Researcher: The target is a bacterial HigA-family addiction module antidote protein: MSSHQFIPPTHLGEILKEEFLDPIGISQRAFARKIDVPANRINQIVNGKRGITGDTAIRFGLALRTSPEMWLRLQSRYKLEKAQDESDPDLDKKITPVTT

The starting nanobody is: DVQLVESGGGLVQPGGSLRLSCAASGFTSDYHALGWFRQAPGKEREFIGAIIIIIDFLYYADSEQGRFTISRDNSKNTLYLQMNSLRPEDTAVYYCAKMALHFFVTQDVEEVDYWGQGTLVTVSS

Structure prediction before any mutation:
Amino acid sequence: MSSHQFIPPTHLGEILKEEFLDPIGISQRAFARKIDVPANRINQIVNGKRGITGDTAIRFGLALRTSPEMWLRLQSRYKLEKAQDESDPDLDKKITPVTT
Amino acid sequence: DVQLVESGGGLVQPGGSLRLSCAASGFTSDYHALGWFRQAPGKEREFIGAIIIIIDFLYYADSEQGRFTISRDNSKNTLYLQMNSLRPEDTAVYYCAKMALHFFVTQDVEEVDYWGQGTLVTVSS
């Protein structure tokens, strides 16, 4: 098992901006128009203040030729990592598997 | 520095199987994809599929017909391409590649970040 390196979790909105919108050269406003959602929603997602729904993931997938599942998995990964960083380090000792 | 080293190419009979490997190292983040391309003689490089590293998400080209499977050994940074039911038209140089996630929008091979050296697969009687 390799040593664990603490890496701050990355919100899918940062991925949208830095890995898609910026390299492609499309503004948040233009992208919002392209997918028919309010520009403020895209801004909130990019700034990490809002997650996405399945509907928004579908719109991202269509516009960026990616699967909606990719976007939802990025969100799920972020939520899990954030919860792990914020949780009680002894939680696994307090909660045990259900017995049958 | 990023290094991509393919192996496992060779001569195989039609209907046979072959597993290619790509040893990958030197990445500074997990926000990228590792994938496979091939180039048959006289043709353009063709995308086969990729895995998005941070979420282990598999993405295959629309033209893929289910004969090829991509997998990864997370502990060893090794990408695999399992090729089954091989046909003579599968003869090509197979390349491992690293690409940023926006590659999927453009699908332009000139936007691939790093290429391996390639491994030749020959399907012949």

How does it sit?

Modeller: Every structure and binding outcome here is computed, with nothing measured. Numbering is sequential along each chain, without an antibody scheme. In CDR1, Tyr31 touches the target's Thr10 and Ile15, hydrogen-bonding to the former. CDR2 lies along the target's helix bearing Met70, Arg73, Leu74 and Arg77. CDR3 covers a hydrophobic target patch of Phe20, Pro23, Ile24 and Leu64. Each round is compared with the parent sequence, the best design so far.

Researcher: What does V105L do in CDR3?

Modeller: Predicted binding is essentially unchanged, so the parent sequence stays. Leucine keeps the target's Ile24 and Leu64 but trades Phe20 for contact and a backbone hydrogen bond with Arg65, apparently an even exchange.

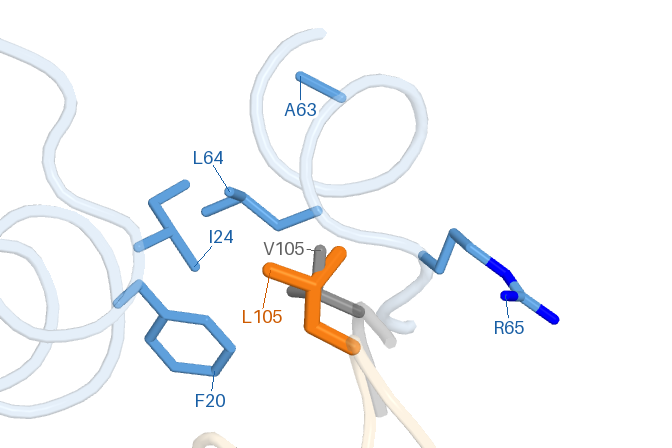
V105L beside target Phe20, Ile24, Leu64 and Arg65, with the old side chain gray, the new orange and the target blue. Each close-up shows one of several predicted models, with close polar atoms joined by dashes; the discussion ignores those that don't recur across predictions.

Researcher: And Y31F/L101D, in CDR1 and CDR3?

Modeller: Predicted binding is sharply reduced, and no reliable pose emerges. Phenylalanine lacks tyrosine's hydrogen-bonding hydroxyl, while aspartate puts a charge where leucine met the target's Phe20. Either could be responsible.

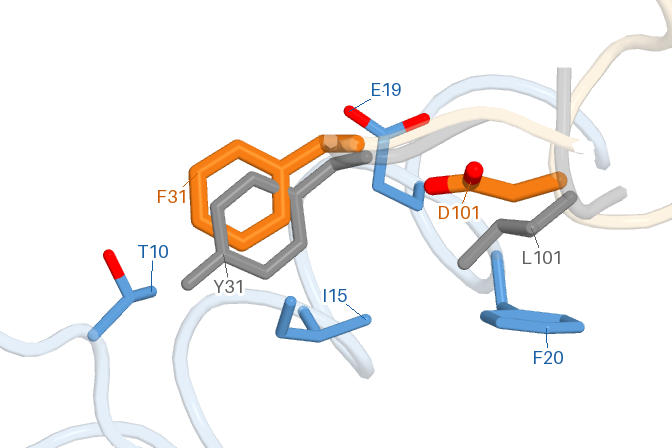
Y31F/L101D laid onto the earlier pose, near target Thr10, Ile15, Glu19 and Phe20.

Researcher: What about I55V in CDR2?

Modeller: Predicted binding is improved, making this the parent sequence. Valine gives up the target's Met70 but retains Arg73 and Leu74. The binder's Asp56 gains a backbone hydrogen bond to that arginine, and its His102 reaches target Phe20. The smaller side chain may let the loops settle.

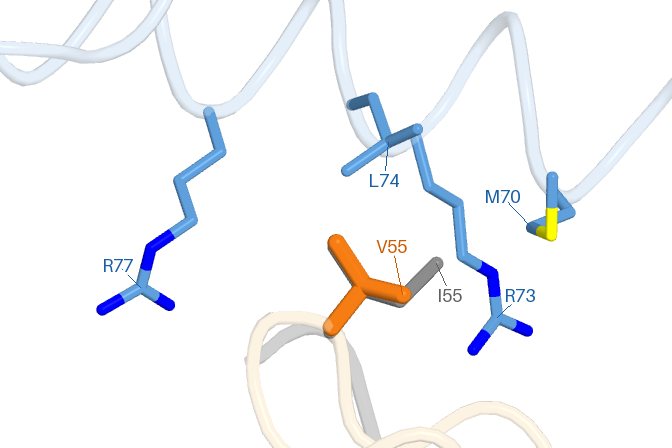
I55V beside target Met70, Arg73 and Leu74.

Researcher: How does Y31V/I54T fare?

Modeller: It reduces predicted binding. Val31 touches the target's Ile15 and Leu74 but loses the Thr10 hydrogen bond, which binder Asp30 takes up. Thr54 only grazes target Arg77, where isoleucine packed and made a backbone hydrogen bond. The two effects cannot be separated.

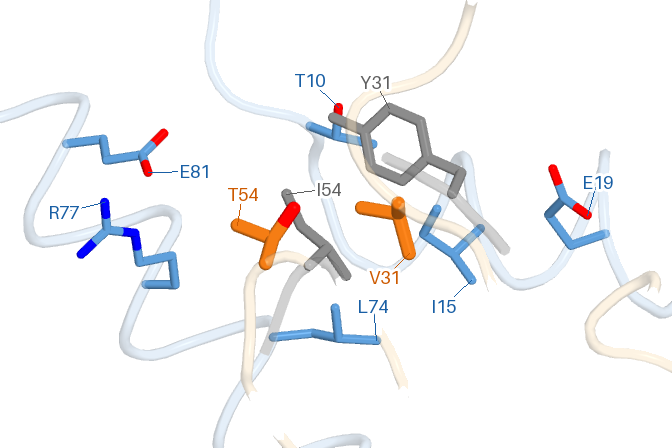
Y31V/I54T among target Thr10, Ile15, Leu74 and Arg77.

Researcher: And L101F?

Modeller: Predicted binding is reduced. The ring keeps leucine's contacts with target Glu19 and Phe20 and adds Ile15, but the binder's His102 loses its Phe20 contact. The extra bulk may displace that neighbour.

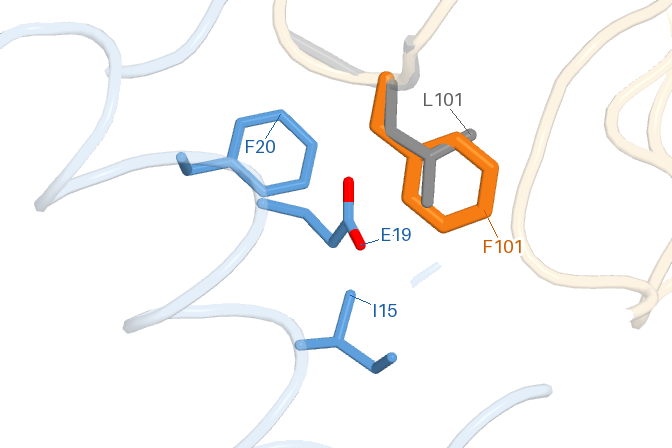
L101F beside target Ile15, Glu19 and Phe20.

Researcher: What happens with V105M?

Modeller: This mutation reduces predicted binding. Methionine still touches target Phe20, Ile24 and Leu64, but lacks the backbone hydrogen bond to Arg65 that valine makes in the current parent sequence. Binder His102 also lets go of target Glu19 and Phe20, suggesting that the longer chain shifts CDR3.

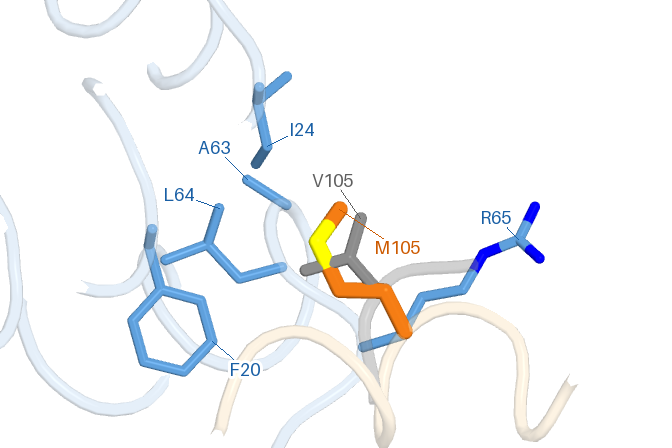
V105M near target Phe20, Ile24, Leu64 and Arg65.

Researcher: What about I54Q/L101H?

Modeller: Predicted binding is greatly reduced, and the nanobody cannot be placed with confidence. Ile54 had rested against target Arg77, and Leu101 against target Glu19 and Phe20. Making both polar plausibly weakens packing in two loops at once.

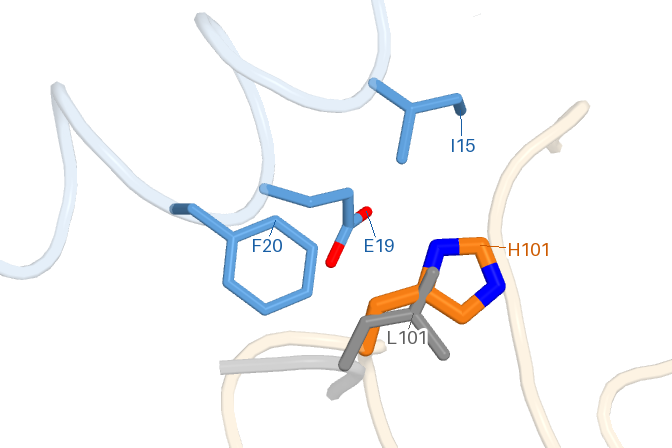
L101H beside target Ile15, Glu19 and Phe20.

Researcher: And Y59T/F104N, in CDR2 and CDR3?

Modeller: The pair strongly reduces predicted binding, leaving no dependable pose. Tyr59 had covered target Thr66 and Ser67, hydrogen-bonding to the latter's backbone, while Phe104 only skimmed target Leu64, Arg65 and Thr66. Losing tyrosine's packing may matter, though the phenylalanine could also support its own loop.

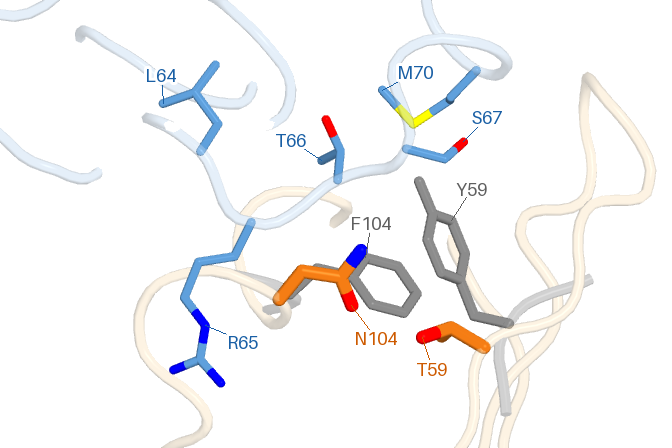
Y59T/F104N near target Leu64, Arg65, Thr66 and Ser67.

Researcher: What does Y31R do?

Modeller: Predicted binding is greatly improved, and this becomes the parent sequence. Arginine gives up the hydrogen bond to target Thr10, keeps Ile15, and forms salt bridges with Glu14, Glu18 and Glu19. Its long, positively charged side chain appears well matched to this acidic helix face. Binder Ile54 also gains contact with target Thr10 and Leu74.

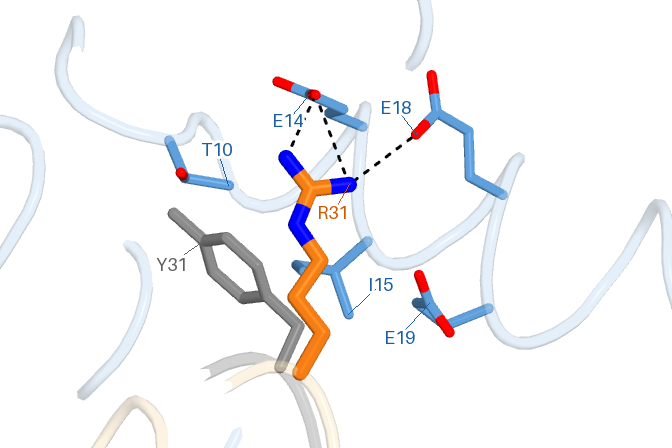
Y31R beside target Glu14, Ile15, Glu18 and Glu19.

Researcher: How about I52V/Q107R, in CDR2 and CDR3?

Modeller: Together they improve predicted binding, and both carry forward. Val52 touches target Met70 as isoleucine did, and binder Tyr59 now joins it. Gln107 scarcely reached target Arg65, whereas Arg107 hydrogen-bonds to its backbone, despite bringing two positive charges close. Neither mutation can be credited alone.

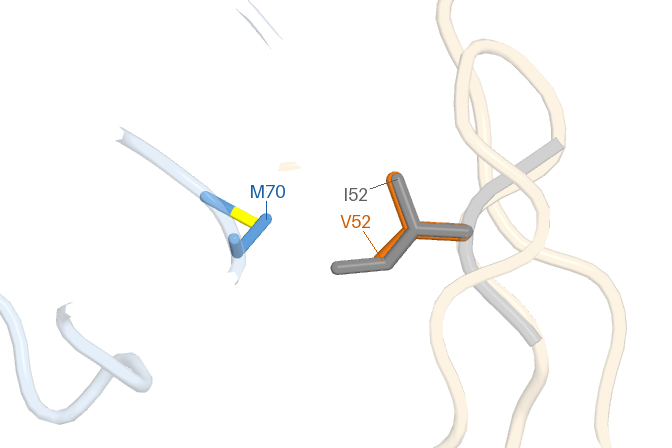
I52V beside target Met70.

Researcher: And D30W/V55K, in CDR1 and CDR2?

Modeller: Predicted binding is sharply reduced, with no trustworthy pose. Asp30 had only brushed target Arg77, while Val55 sat against target Arg73 and Leu74. Lysine may be repelled by those arginines, or tryptophan may be too bulky.

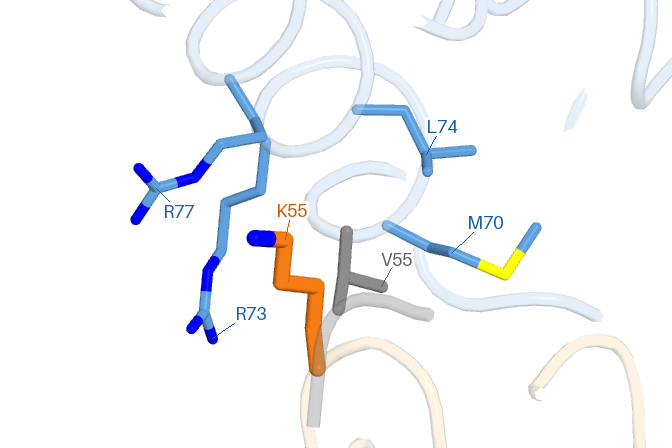
V55K near target Arg73, Leu74 and Arg77.

Researcher: What comes of F57R in CDR2?

Modeller: Predicted binding is reduced. Phenylalanine lay across target Ser67, Glu69, Met70 and Arg73. Arginine gains a hydrogen bond to Ser67 and a salt bridge to Glu69, but loses Met70 and approaches the positive Arg73. Lost packing and repulsion probably outweigh the new bonds.

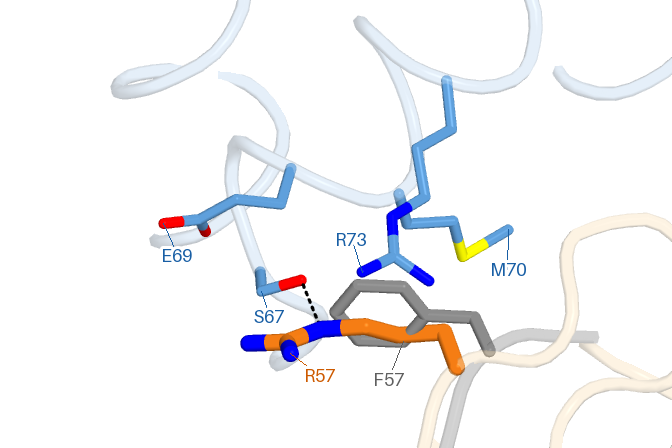
F57R among target Ser67, Glu69, Met70 and Arg73.

Researcher: And V52Y/I54L?

Modeller: They reduce predicted binding markedly. Tyr52 keeps target Met70 and adds Leu74. Leu54 loses target Thr10 and leans on Arg77, while binder His102 leaves target Phe20. Crowding is possible, but the contacts do not clearly explain so large a drop.

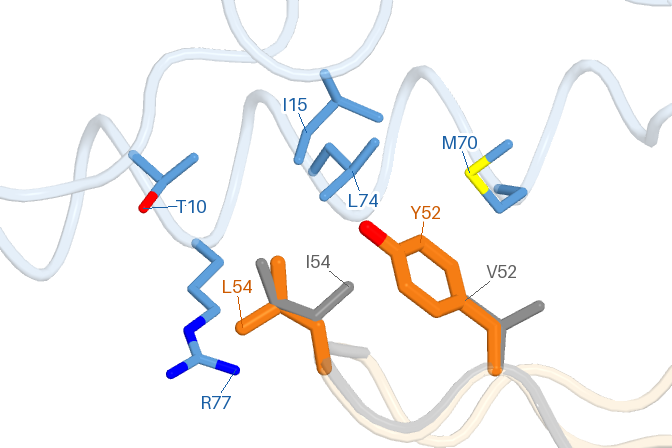
V52Y/I54L near target Thr10, Met70, Leu74 and Arg77.

Researcher: What does H102V do in CDR3?

Modeller: It leaves predicted binding about the same, so histidine stays. Valine retains target Pro23 and Ile24 but loses Phe20 and the backbone hydrogen bond with Glu19. Binder Val105 gains contact with target Ile24, perhaps compensating.

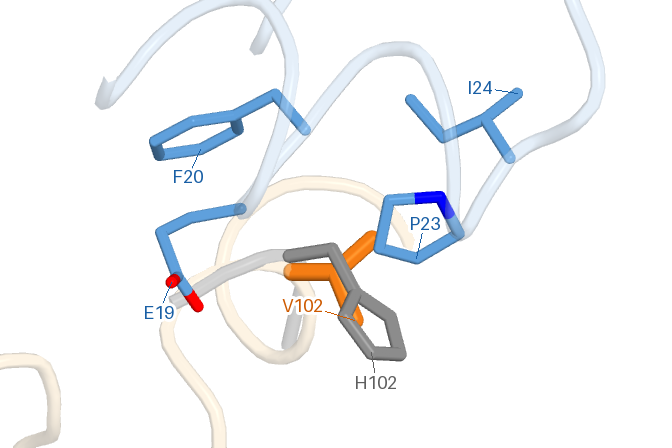
H102V beside target Glu19, Phe20, Pro23 and Ile24.

Researcher: What about the reversal V55I?

Modeller: Predicted binding is effectively unchanged, and valine stays. Isoleucine keeps target Leu74 and exchanges Arg73 for Met70 and Arg77, while binder positions 55 and 56 lose their backbone hydrogen bonds to Arg73. Valine's earlier advantage seems to depend on the surrounding sequence.

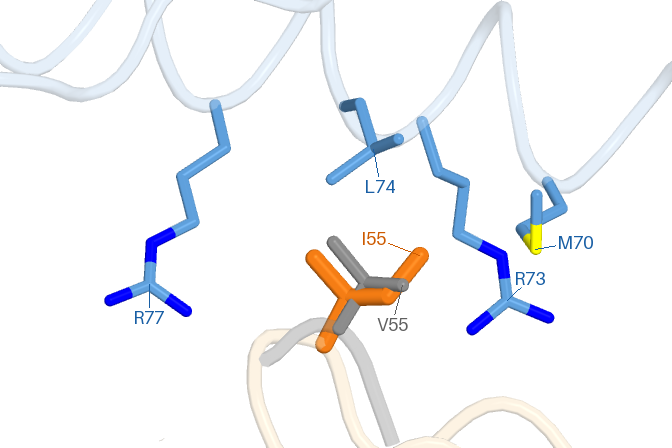
V55I among target Met70, Arg73, Leu74 and Arg77.

Researcher: And R31W/R107N?

Modeller: Predicted binding is greatly reduced. Tryptophan spreads over the target's acidic face but cannot replace the parent sequence's salt bridges to Glu14 and Glu18. Asn107 loses the hydrogen bond to target Arg65. The lost salt bridges are a likely cause, though this round does not isolate them.

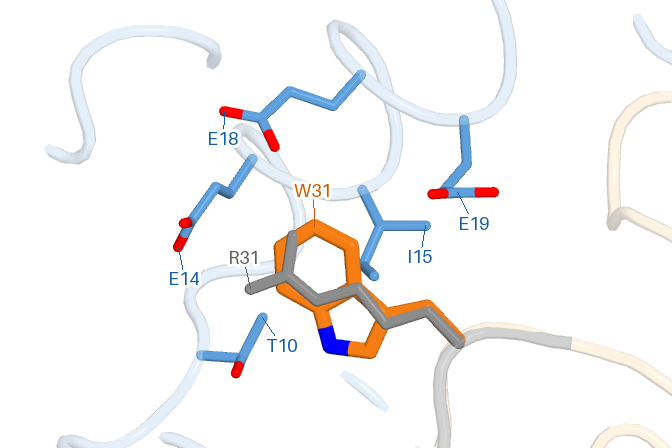
R31W beside target Glu14, Ile15, Glu18 and Glu19.

Researcher: How does Y59F fare?

Modeller: Predicted binding is practically unchanged, so tyrosine remains. Phenylalanine keeps the contacts with target Thr66, Ser67 and Met70 without the hydrogen bond to the Ser67 backbone, suggesting that the hydroxyl is dispensable.

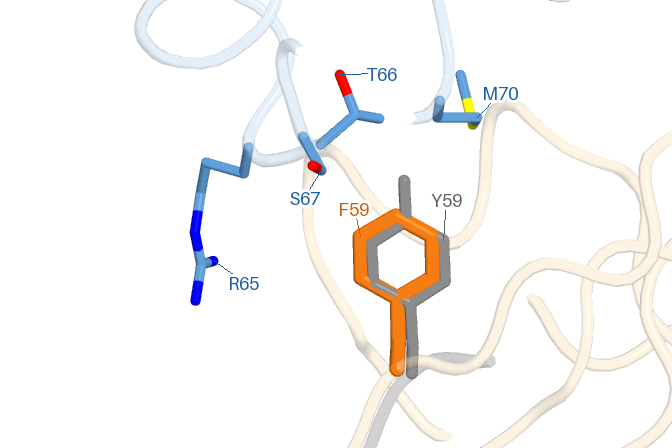
Y59F near target Thr66, Ser67 and Met70.

Researcher: Which design ranks best overall?

Modeller: The one carrying Y31R/I52V/I55V/Q107R. Its interface is confidently modelled, and predicted binding is greatly improved over the start. Its sequence is: DVQLVESGGGLVQPGGSLRLSCAASGFTSDRHALGWFRQAPGKEREFIGAIVIIVDFLYYADSEQGRFTISRDNSKNTLYLQMNSLRPEDTAVYYCAKMALHFFVTRDVEEVDYWGQGTLVTVSS

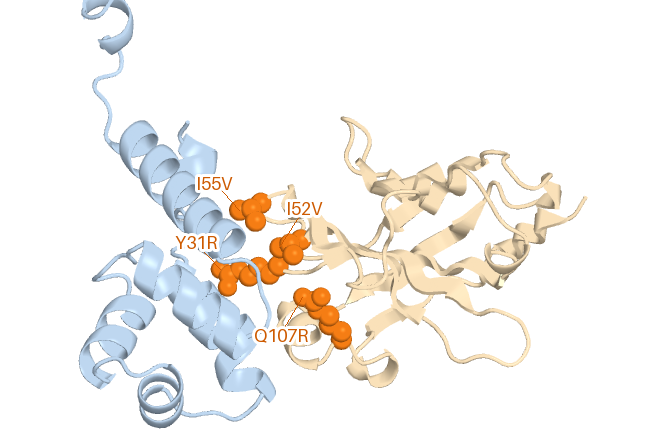
The final complex, with the target pale blue, the binder pale orange and side chains differing from the start as orange spheres.

Researcher: What does this target want from a binder?

Modeller: The predictions most clearly favor arginine at binder position 31, facing the target's Glu14 and Glu18.

Along the target helix from Glu69 to Arg77, they favor compact hydrophobic side chains in CDR2: valine at 52, isoleucine at 54, and valine or isoleucine at 55. Beside these belong phenylalanine at 57 and an aromatic ring at 59.

In CDR3, they favor leucine at 101 against target Phe20, and valine or leucine at 105 against target Leu64. Position 102 accepts histidine or valine. Arginine at 107 reaches the backbone of target Arg65, although its benefit appears only together with Val52.

The predictions argue against phenylalanine at 101, methionine at 105, and trading the ring at 57 for a salt bridge. Polar or charged residues at 54, 55 and 101, and bulk at 52, also look unfavorable, though that evidence comes from paired mutations.